# Edits to an antibody Fv against a KOW domain-containing protein

## Target and starting design

The target was a KOW domain-containing protein from Tumebacillus; the sequence used may be one domain of it. KOW motifs are best known from ribosomal proteins and transcription factors.

Target sequence: MRPHLGQIVLVTQGKETGNYAVIVGIPGPKTVLLADGAKRKSDAPKRKNLAHIQLLPHRDEVLTAELEQKGQVQNALLRGCLNRFKRSFVQSNDEAKRGSDLSGER

The binder was an antibody Fv, made of a heavy (VH) and a light (VL) variable domain.

Starting design, VH then VL: VH: EVQLQESGPSLVKPSQTLSLTCSVTGDSSRIKVVSWIRKFPGNKLEYMGYIYPGGFEYYHPSLKSRISITRDTSKNQHYLQLSSVTTEDTATYYCANYSISYWGEGTLVTVSA VL: DIVLTQSPATLSVTPGDSVSLSCRASQSVEDDLHWYQQKSHESPRLLIKYASTLESGIPSRFSGSGSGTDFTLSINSVETEDFGMYFCQQTYMGQITFGGGTKLEIK

Computed backbone of the complex, before any changes:
Amino acid sequence: MRPHLGQIVLVTQGKETGNYAVIVGIPGPKTVLLADGAKRKSDAPKRKNLAHIQLLPHRDEVLTAELEQKGQVQNALLRGCLNRFKRSFVQSNDEAKRGSDLSGER
Amino acid sequence: EVQLQESGPSLVKPSQTLSLTCSVTGDSSRIKVVSWIRKFPGNKLEYMGYIYPGGFEYYHPSLKSRISITRDTSKNQHYLQLSSVTTEDTATYYCANYSISYWGEGTLVTVSA
Amino acid sequence: DIVLTQSPATLSVTPGDSVSLSCRASQSVEDDLHWYQQKSHESPRLLIKYASTLESGIPSRFSGSGSGTDFTLSINSVETEDFGMYFCQQTYMGQITFGGGTKLEIK
Repeated sequence: MRPHLGQIVLVTQGKETGNYAVIVGIPGPKTVLLADGAKRKSDAPKRKNLAHIQLLPHRDEVLTAELEQKGQVQNALLRGCLNRFKRSFVQSNDEAKRGSDLSGER
Repeated sequence: EVQLQESGPSLVKPSQTLSLTCSVTGDSSRIKVVSWIRKFPGNKLEYMGYIYPGGFEYYHPSLKSRISITRDTSKNQHYLQLSSVTTEDTATYYCANYSISYWGEGTLVTVSA
Repeated sequence: DIVLTQSPATLSVTPGDSVSLSCRASQSVEDDLHWYQQKSHESPRLLIKYASTLESGIPSRFSGSGSGTDFTLSINSVETEDFGMYFCQQTYMGQITFGGGTKLEIK
């Protein structure tokens, strides 16, 4: 599977292992530019080797259209895209963690 | 509603640097990356390159040693510089959005002694 | 480099004819193949993206097909405004190249 603009990925190596991100650029055959609209904002994406990510079969149409037209997307759109993805496909783990986090705060 | 317009000299001498500006008007906050393309006599198109936020740039391999693409976000202007030009650089130069779905009008640059 | 070869170089037709334009890639570009139209004294216009997706505002008489190395742009019932140059373009894995073009002209 090749990378696509607007595609969601899972980072599998480095400090950000386990984080989801969006492909915001493809500068060459072995690398992508990643952003998540939070830690990795759209004006400061991170270059990653394809071997250090897992490509997921999810692309947001609105986000992809903005990237193709403008070359950059707003951070809120990135966060919204990733939050909708997590809710739909990661929700049971996130709910368990969210409930635990709420219980731990005093 | 978004418009792209190229500007610069129409005549450049060999060995000089070609410098062009692409001005983005309309909803100028929306286009952040501009692609540069040129069309040679004989109807051949060549993608030249872009610069992405964070300083990540792509240049056509044949131009890599001679090309510089920069931008001034405060003016919504994007710049192309091509050094050491020859008559083979005579072309119509276009700027476009990142995905090359909207094109400027193009500007003919002739390189002649 | 990925080379795109377009054929024929020139295609002469009468309005109302249906035509097909070919683009062949020197290696697979999967579906990262796009089609542009350029009329005389105008800038290029995107017609088809990702081999078969019609760009917004483009008439439905245009269609694209193919994947891998062999691609076709089809025009069902050519209209007089359709004459001009047609280019394919690939964006596979961050490399961007154009084909040499096909001129569609009135017979």

Residues are numbered sequentially along each chain. All structures and all effects on binding reported here were computed by a prediction model; none was measured in a laboratory.

The target site combined several segments: an N-terminal loop with Arg2, Pro3 and Leu5; a turn from Gly25 to Pro29; strand residues Leu33 and Arg47, with Asp43 and Pro45 nearby; and a helix end running from Leu67 through Lys70 to Gly71 and Gln72. In the starting model, VH covered the turn, strands and helix end, while VL met the N-terminal loop and Glu68. Each round below was compared with the best design so far, called the baseline.

## Round 1: VH Tyr52→Thr

In the starting design, VH Tyr52 packed on target Val24, Leu33, Pro45 and Gly71, and its side chain hydrogen-bonded to the backbone of Val24 and Gly71. Tyr52→Thr, compared with the baseline, was predicted to reduce affinity for the target by a large margin. The baseline was kept. The variant gave no reliable pose, so its new contacts could not be read. Threonine is much smaller and lacks an aromatic ring, which probably left much of this surface uncovered.

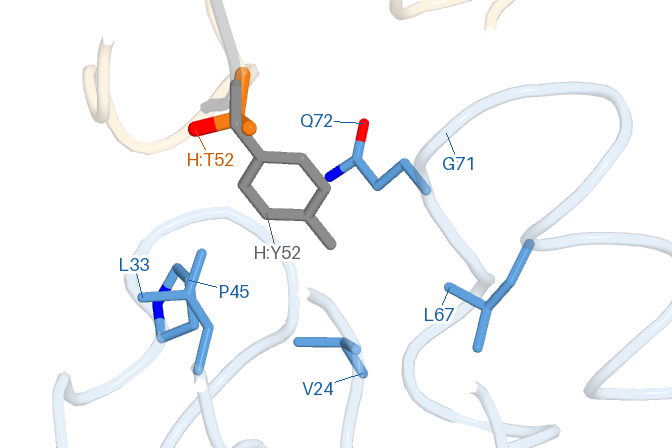
VH Tyr52→Thr, with the old side chain in gray, the new one in orange and target residues, including Leu33, Pro45 and Gly71, in blue. The close-ups each come from a single predicted structure, whose polar contacts are dashed; the discussion ignores those that don't recur across predictions.

## Round 2: VH Ile31→Asp + VL Asp32→Glu + VL Tyr50→Lys

VH Ile31 lay at the edge of target Gln69 and Lys70. VL Asp32 formed a salt bridge with Arg2, and VL Tyr50 packed on and hydrogen-bonded to Glu68. In the model, the triple edit appeared to compromise binding, and the baseline stood. VL Glu32 kept the salt bridge with Arg2, and VL Lys50 formed a new one with Glu68. VH Lys32, however, lost its backbone hydrogen bond with Lys70. The loss of that bond may have outweighed the added charge pairing, but the three edits could not be separated.

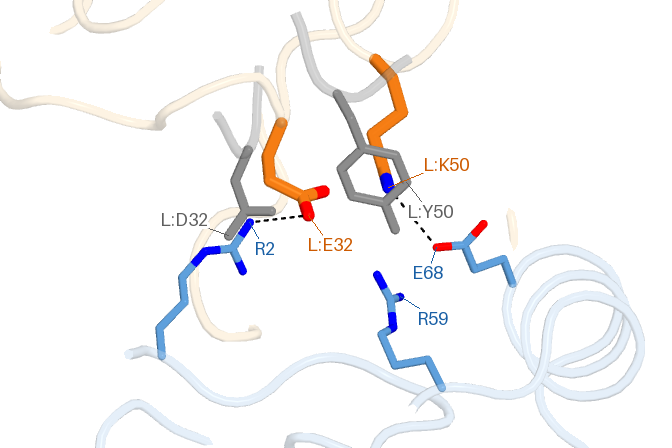
VL Tyr50→Lys and VL Asp32→Glu, shown with target Arg2, Arg59 and Glu68.

## Round 3: VH Tyr98→Leu

VH Tyr98 packed on target Leu5 and Gly71. Following Tyr98→Leu, the modelled complex showed essentially unchanged binding, and the edit was not carried forward. Leu98 still packed on Gly71 but no longer on Leu5. Nearby, VH Tyr50 and VH Tyr52 both gained side-chain hydrogen bonds to the backbone of Ile26. Leucine is also hydrophobic, which may be why it was tolerated.

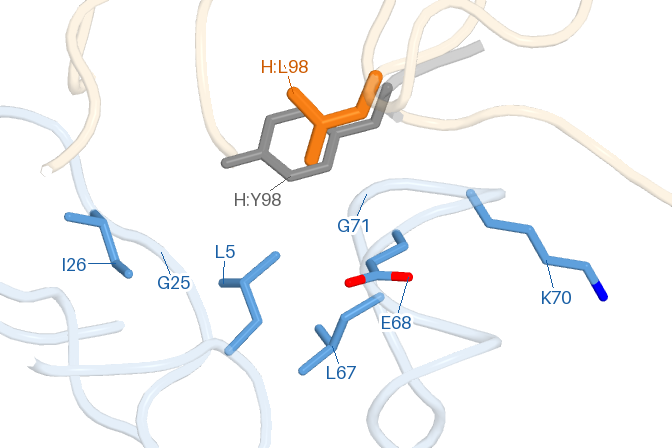
VH Tyr98→Leu, shown with target residues including Leu5, Glu68 and Gly71.

## Round 4: VL Asp32→His

VL Asp32 paired with target Arg2 through a salt bridge. According to the prediction, the Asp32→His variant bound the target far worse than the baseline, which was retained. No dependable pose was obtained. Histidine cannot supply the negative charge that aspartate offered Arg2, a likely reason for the drop; glutamate, tried here in round 2, had kept the salt bridge.

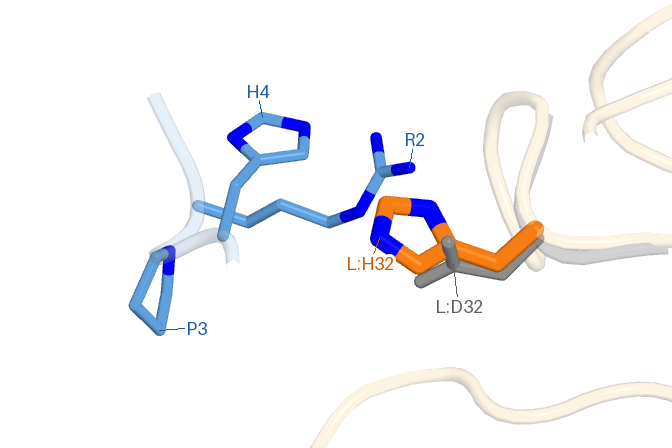
VL Asp32→His, laid onto the earlier design's pose, with target Arg2, Pro3 and His4.

## Round 5: VH Tyr98→Trp

This round returned to VH Tyr98, which packed on target Leu5 and Gly71. Predicted binding was strongly diminished by Tyr98→Trp, so the baseline did not change. The model did not place the variant with confidence. Since the smaller leucine had been tolerated here, tryptophan's extra bulk may have been the difficulty.

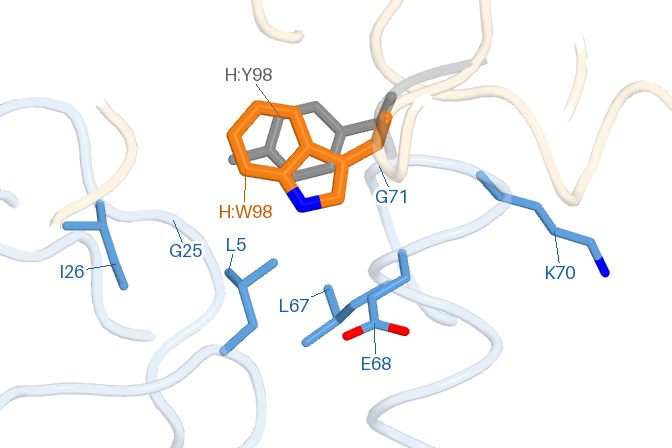
VH Tyr98→Trp, laid onto the earlier design's pose, with target residues including Leu5, Glu68 and Gly71.

## Round 6: VH Ile31→Asp

VH Ile31 made only marginal contact with target Gln69 and Lys70. Once Ile31→Asp was made on its own, the predicted interaction with the target was severely undermined, and the edit was dropped. Without a trustworthy pose, the contacts did not explain the size of the loss. It was surprising on charge grounds, since an acid near Lys70 might have been expected to help; exchanging a hydrophobic side chain for a charged one may have cost more.

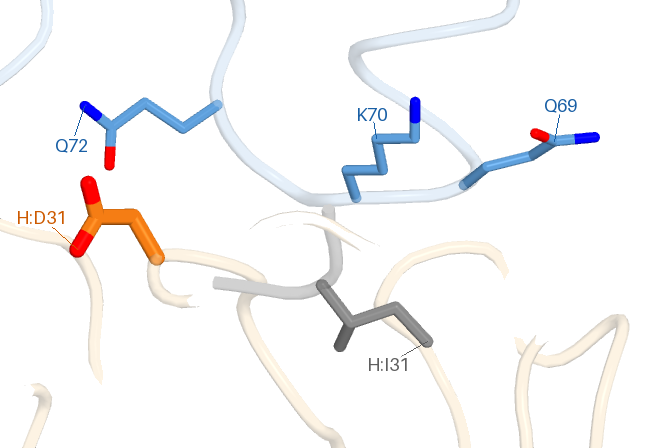
VH Ile31→Asp, laid onto the earlier design's pose, with target Gln69, Lys70 and Gln72.

## Round 7: VH Ile31→Leu + VH Tyr52→Gly + VL Tyr92→Trp

Here VH Ile31 was marginal, VH Tyr52 made the broad contacts described in round 1, and VL Tyr92 packed on target Arg2. The combination, compared with the baseline, was predicted to reduce affinity greatly, and it was set aside. Again no clear pose emerged. Glycine removed the whole Tyr52 side chain, a plausible contributor given round 1, though the other two edits could not be excluded.

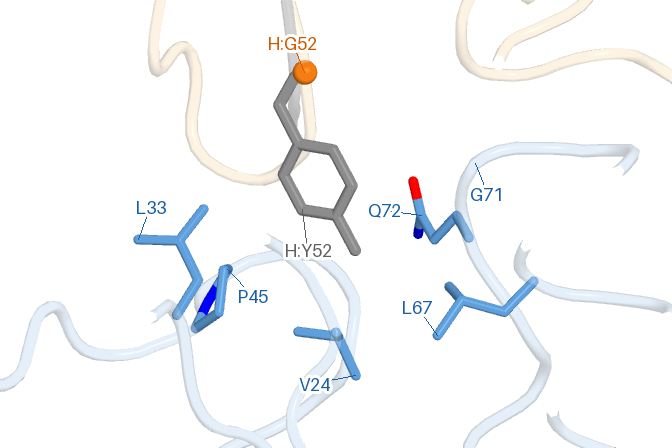
VH Tyr52→Gly, shown with target residues including Leu33, Pro45 and Gly71.

## Round 8: VH Phe56→Ile

VH Phe56 packed on target Leu33, Pro45 and Arg47. In the model, Phe56→Ile appeared to boost binding, and the variant became the new baseline. Ile56 kept its packing on Leu33 and Arg47 but gave up Pro45. VH Tyr52 now packed on Gly25 and hydrogen-bonded to the backbone of Ile26, while VH Arg30 moved out of close range of the like-charged Lys70. A smaller hydrophobic residue may have allowed this better arrangement.

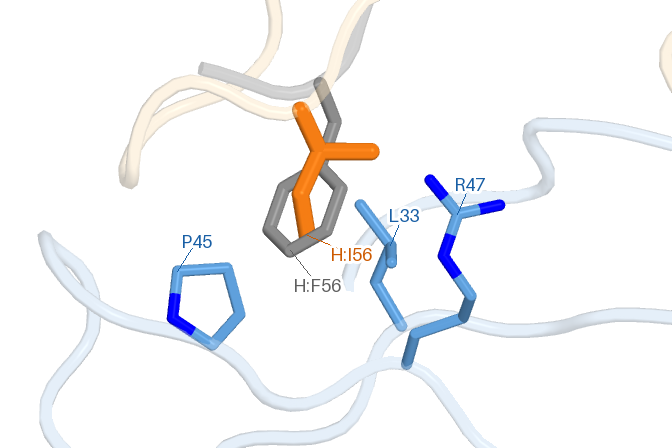
VH Phe56→Ile, shown with target Leu33, Pro45 and Arg47.

## Round 9: VH Arg30→Asn + VH Tyr50→Trp + VH Ser99→Gly

In the Ile56 baseline, VH Arg30 and VH Tyr50 were peripheral. VH Ser99 packed on target Glu68 and bonded to its backbone through both its own backbone and its side chain. Following the triple edit, the modelled complex showed impaired binding, and the baseline was unchanged. Asn30 packed on Lys70 and Trp50 on Pro27, but Gly99 retained only the backbone-to-backbone bond. Losing the serine hydroxyl may have contributed, though no single edit was isolated.

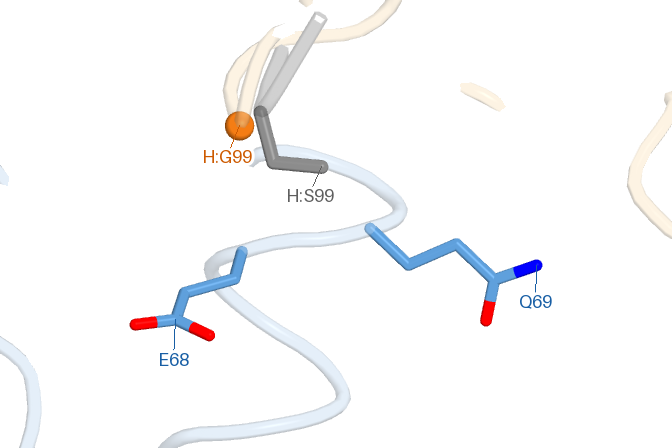
VH Ser99→Gly, shown with target Glu68 and Gln69.

## Round 10: VH Pro53→Ile

VH Pro53 packed on target Asp43, Pro45 and Gln72. According to the prediction, the Pro53→Ile variant bound the target worse than the baseline, so proline stayed. Ile53 kept Asp43 and Gln72 but lost Pro45. VH Tyr52 packed on Pro45 instead and gave up its contacts with Gly25 and Ile26. Isoleucine's different shape probably disturbed this neighbouring tyrosine.

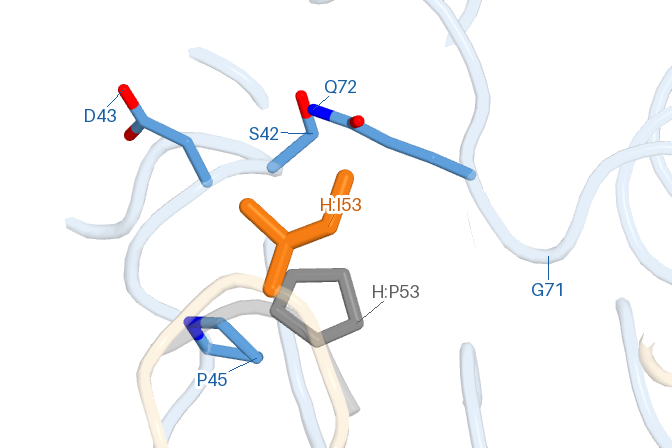
VH Pro53→Ile, shown with target residues including Asp43, Pro45 and Gln72.

## Round 11: VH Ser29→Asn + VH Arg30→Gly + VH Tyr52→Ala

VH Ser29 and VH Arg30 lay at the margin near target Lys70. VH Tyr52 packed on Gly25, Ile26, Pro27 and Leu33 and hydrogen-bonded to the backbone of Ile26. Predicted binding was enhanced by the combination, and all three edits were carried forward. The contacts did not explain this: Ala52 only grazed Leu33, and nothing listed replaced the tyrosine's interactions. Removing the positive charge of Arg30 near Lys70 may have helped, but the edits were not tested separately.

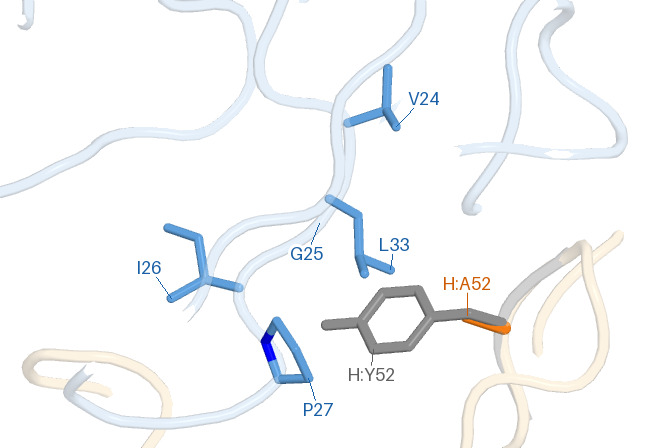
VH Tyr52→Ala, shown with target residues including Gly25, Ile26, Pro27 and Leu33.

## Round 12: VH Tyr50→Arg

VH Tyr50 sat at the edge of target Ile26 and Pro27. Once Tyr50→Arg was made, the predicted interaction with the target was strengthened, and Arg50 joined the baseline. Arg50 itself held no steady contact with the target. Instead, VH Tyr58 packed on Ile26 and Pro27, and its side chain hydrogen-bonded to the backbone of Ile26. The benefit was therefore probably indirect, through Tyr58.

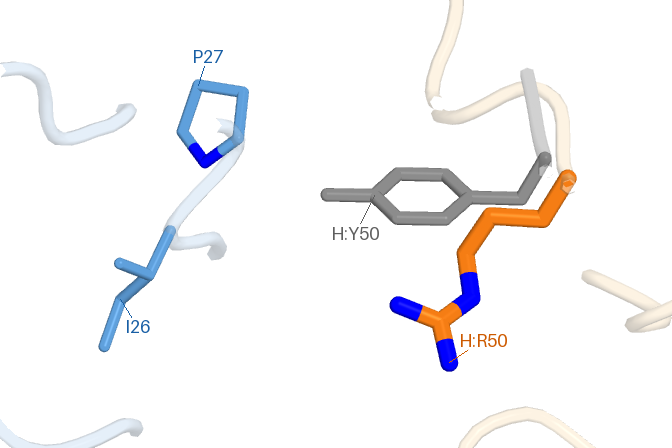
VH Tyr50→Arg, shown with target Ile26 and Pro27.

## Round 13: VH Lys32→Gly + VH Pro53→Ile + VL Glu30→Asp

VH Lys32 packed on target Gln72 and shared a backbone hydrogen bond with Lys70. VH Pro53 packed on Asp43, Pro45 and Gln72, and VL Glu30 formed a salt bridge with Arg2. This combination, compared with the baseline, was predicted to reduce affinity severely, and none of it was kept. VL Asp30 preserved the salt bridge and VH Gly32 the backbone bond, but packing by Lys32 on Gln72 and by residue 53 on Pro45 disappeared. VH Gly54 also lost its backbone bond with Asp43, and VH Tyr58 its contacts with Ile26. These losses plausibly outweighed a new salt bridge between VH Asp27 and Lys70, though the share of each edit was unclear.

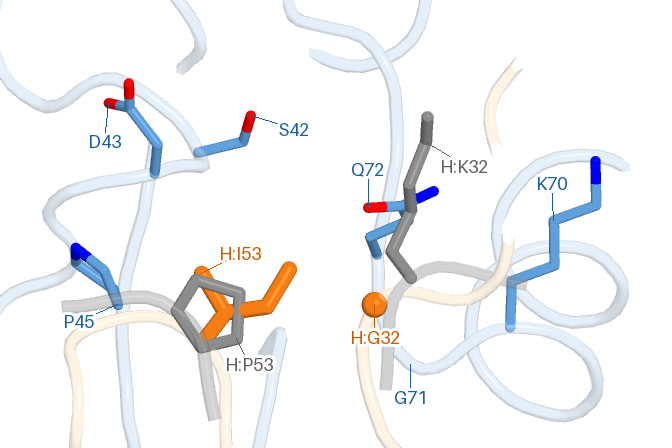
VH Pro53→Ile and VH Lys32→Gly, shown with target residues including Asp43, Pro45, Lys70 and Gln72.

## Round 14: VH Gly30→Asp

VH Gly30, introduced in round 11, only skirted target Lys70. In the model, Gly30→Asp appeared to be roughly neutral, and glycine was retained. Asp30 packed on Lys70, but no salt bridge was recorded, which may be why the opposite charge brought no clear gain.

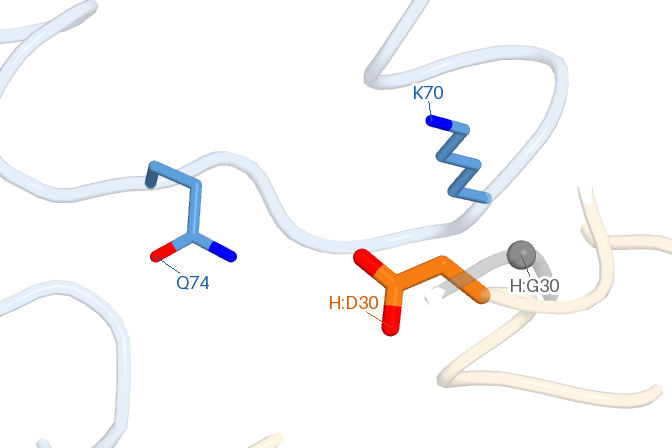
VH Gly30→Asp, shown with target Lys70 and Gln74.

## Round 15: VH Ile56→Arg

VH Ile56, introduced in round 8, packed on target Leu33. Following Ile56→Arg, the modelled complex showed impaired binding, and isoleucine was kept. Arg56 lost the packing on Leu33 and came close to Arg47, which carries the same charge. VH Tyr58 also lost its contacts with Ile26. Charge repulsion and the loss of a hydrophobic contact together offer a likely explanation.

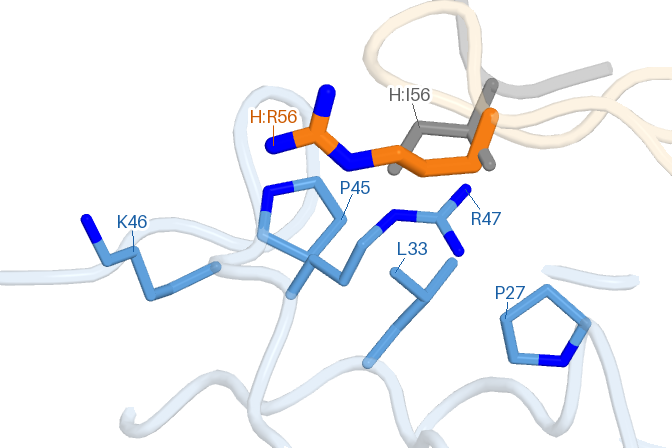
VH Ile56→Arg, shown with target residues including Leu33, Pro45 and Arg47.

## Round 16: VL Met93→Asp

VL Met93 packed on target Pro3 and Pro29. According to the prediction, the Met93→Asp variant bound the target far worse than the baseline, which therefore stood. Asp93 still packed on Pro29 but not on Pro3. A short, charged side chain probably suits this proline-lined patch less well than the long, hydrophobic methionine.

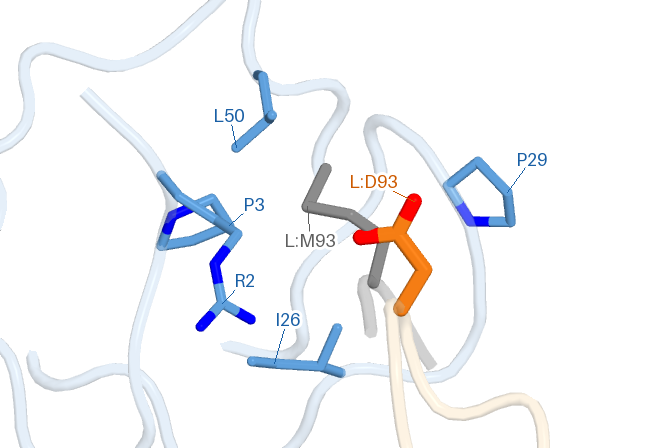
VL Met93→Asp, shown with target residues including Arg2, Pro3 and Pro29.

## The best design

The best design was the round 12 variant, carrying VH Ser29→Asn, Arg30→Gly, Tyr50→Arg, Tyr52→Ala and Phe56→Ile, with VL unchanged. It was predicted to bind far better than the starting design.

Best design, VH then VL: VH: EVQLQESGPSLVKPSQTLSLTCSVTGDSNGIKVVSWIRKFPGNKLEYMGRIAPGGIEYYHPSLKSRISITRDTSKNQHYLQLSSVTTEDTATYYCANYSISYWGEGTLVTVSA VL: DIVLTQSPATLSVTPGDSVSLSCRASQSVEDDLHWYQQKSHESPRLLIKYASTLESGIPSRFSGSGSGTDFTLSINSVETEDFGMYFCQQTYMGQITFGGGTKLEIK

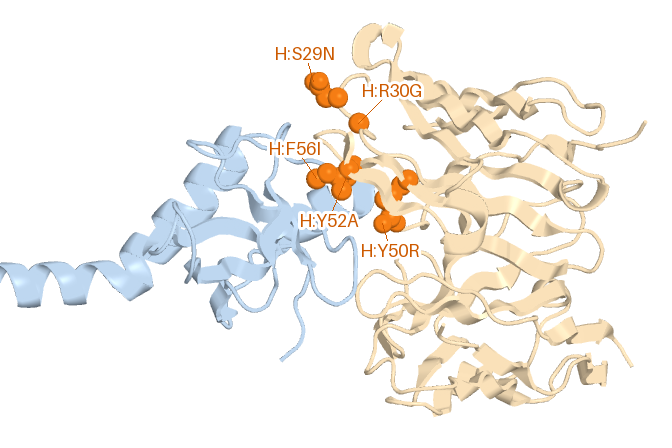
The whole complex, with the target in pale blue, the binder in pale orange and the side chains that differ from the start as orange spheres.

## What this target wants from a binder

On the light chain, the predictions favored acids at VL 30, 31 and 32, facing target Arg2. At VL 32, histidine was strongly disfavored, while glutamate kept the salt bridge within a weaker combination. VL 93 favored methionine against Pro3 and Pro29, and aspartate there was to be avoided.

On the heavy chain, the backbone bonds of Lys32 and Val33 with Lys70, and of Ser99 with Glu68, anchored the helix end. Serine at VH 99 added a side-chain bond, though its value was never isolated. VH 98 accepted tyrosine or leucine but not tryptophan, and VH 31 did not accept aspartate.

Facing the turn and strands, VH 53 favored proline. VH 56 favored isoleucine over both phenylalanine and arginine, pointing to a compact hydrophobic residue near Leu33 and away from positive charge beside Arg47. VH 50 favored arginine, apparently by letting Tyr58 reach Ile26 and Pro27.

VH 52 depended on context: losing tyrosine went with large predicted losses in the starting design, yet alanine was part of an improved combination once Ile56 was present. Such a position is best retested whenever its neighbours change.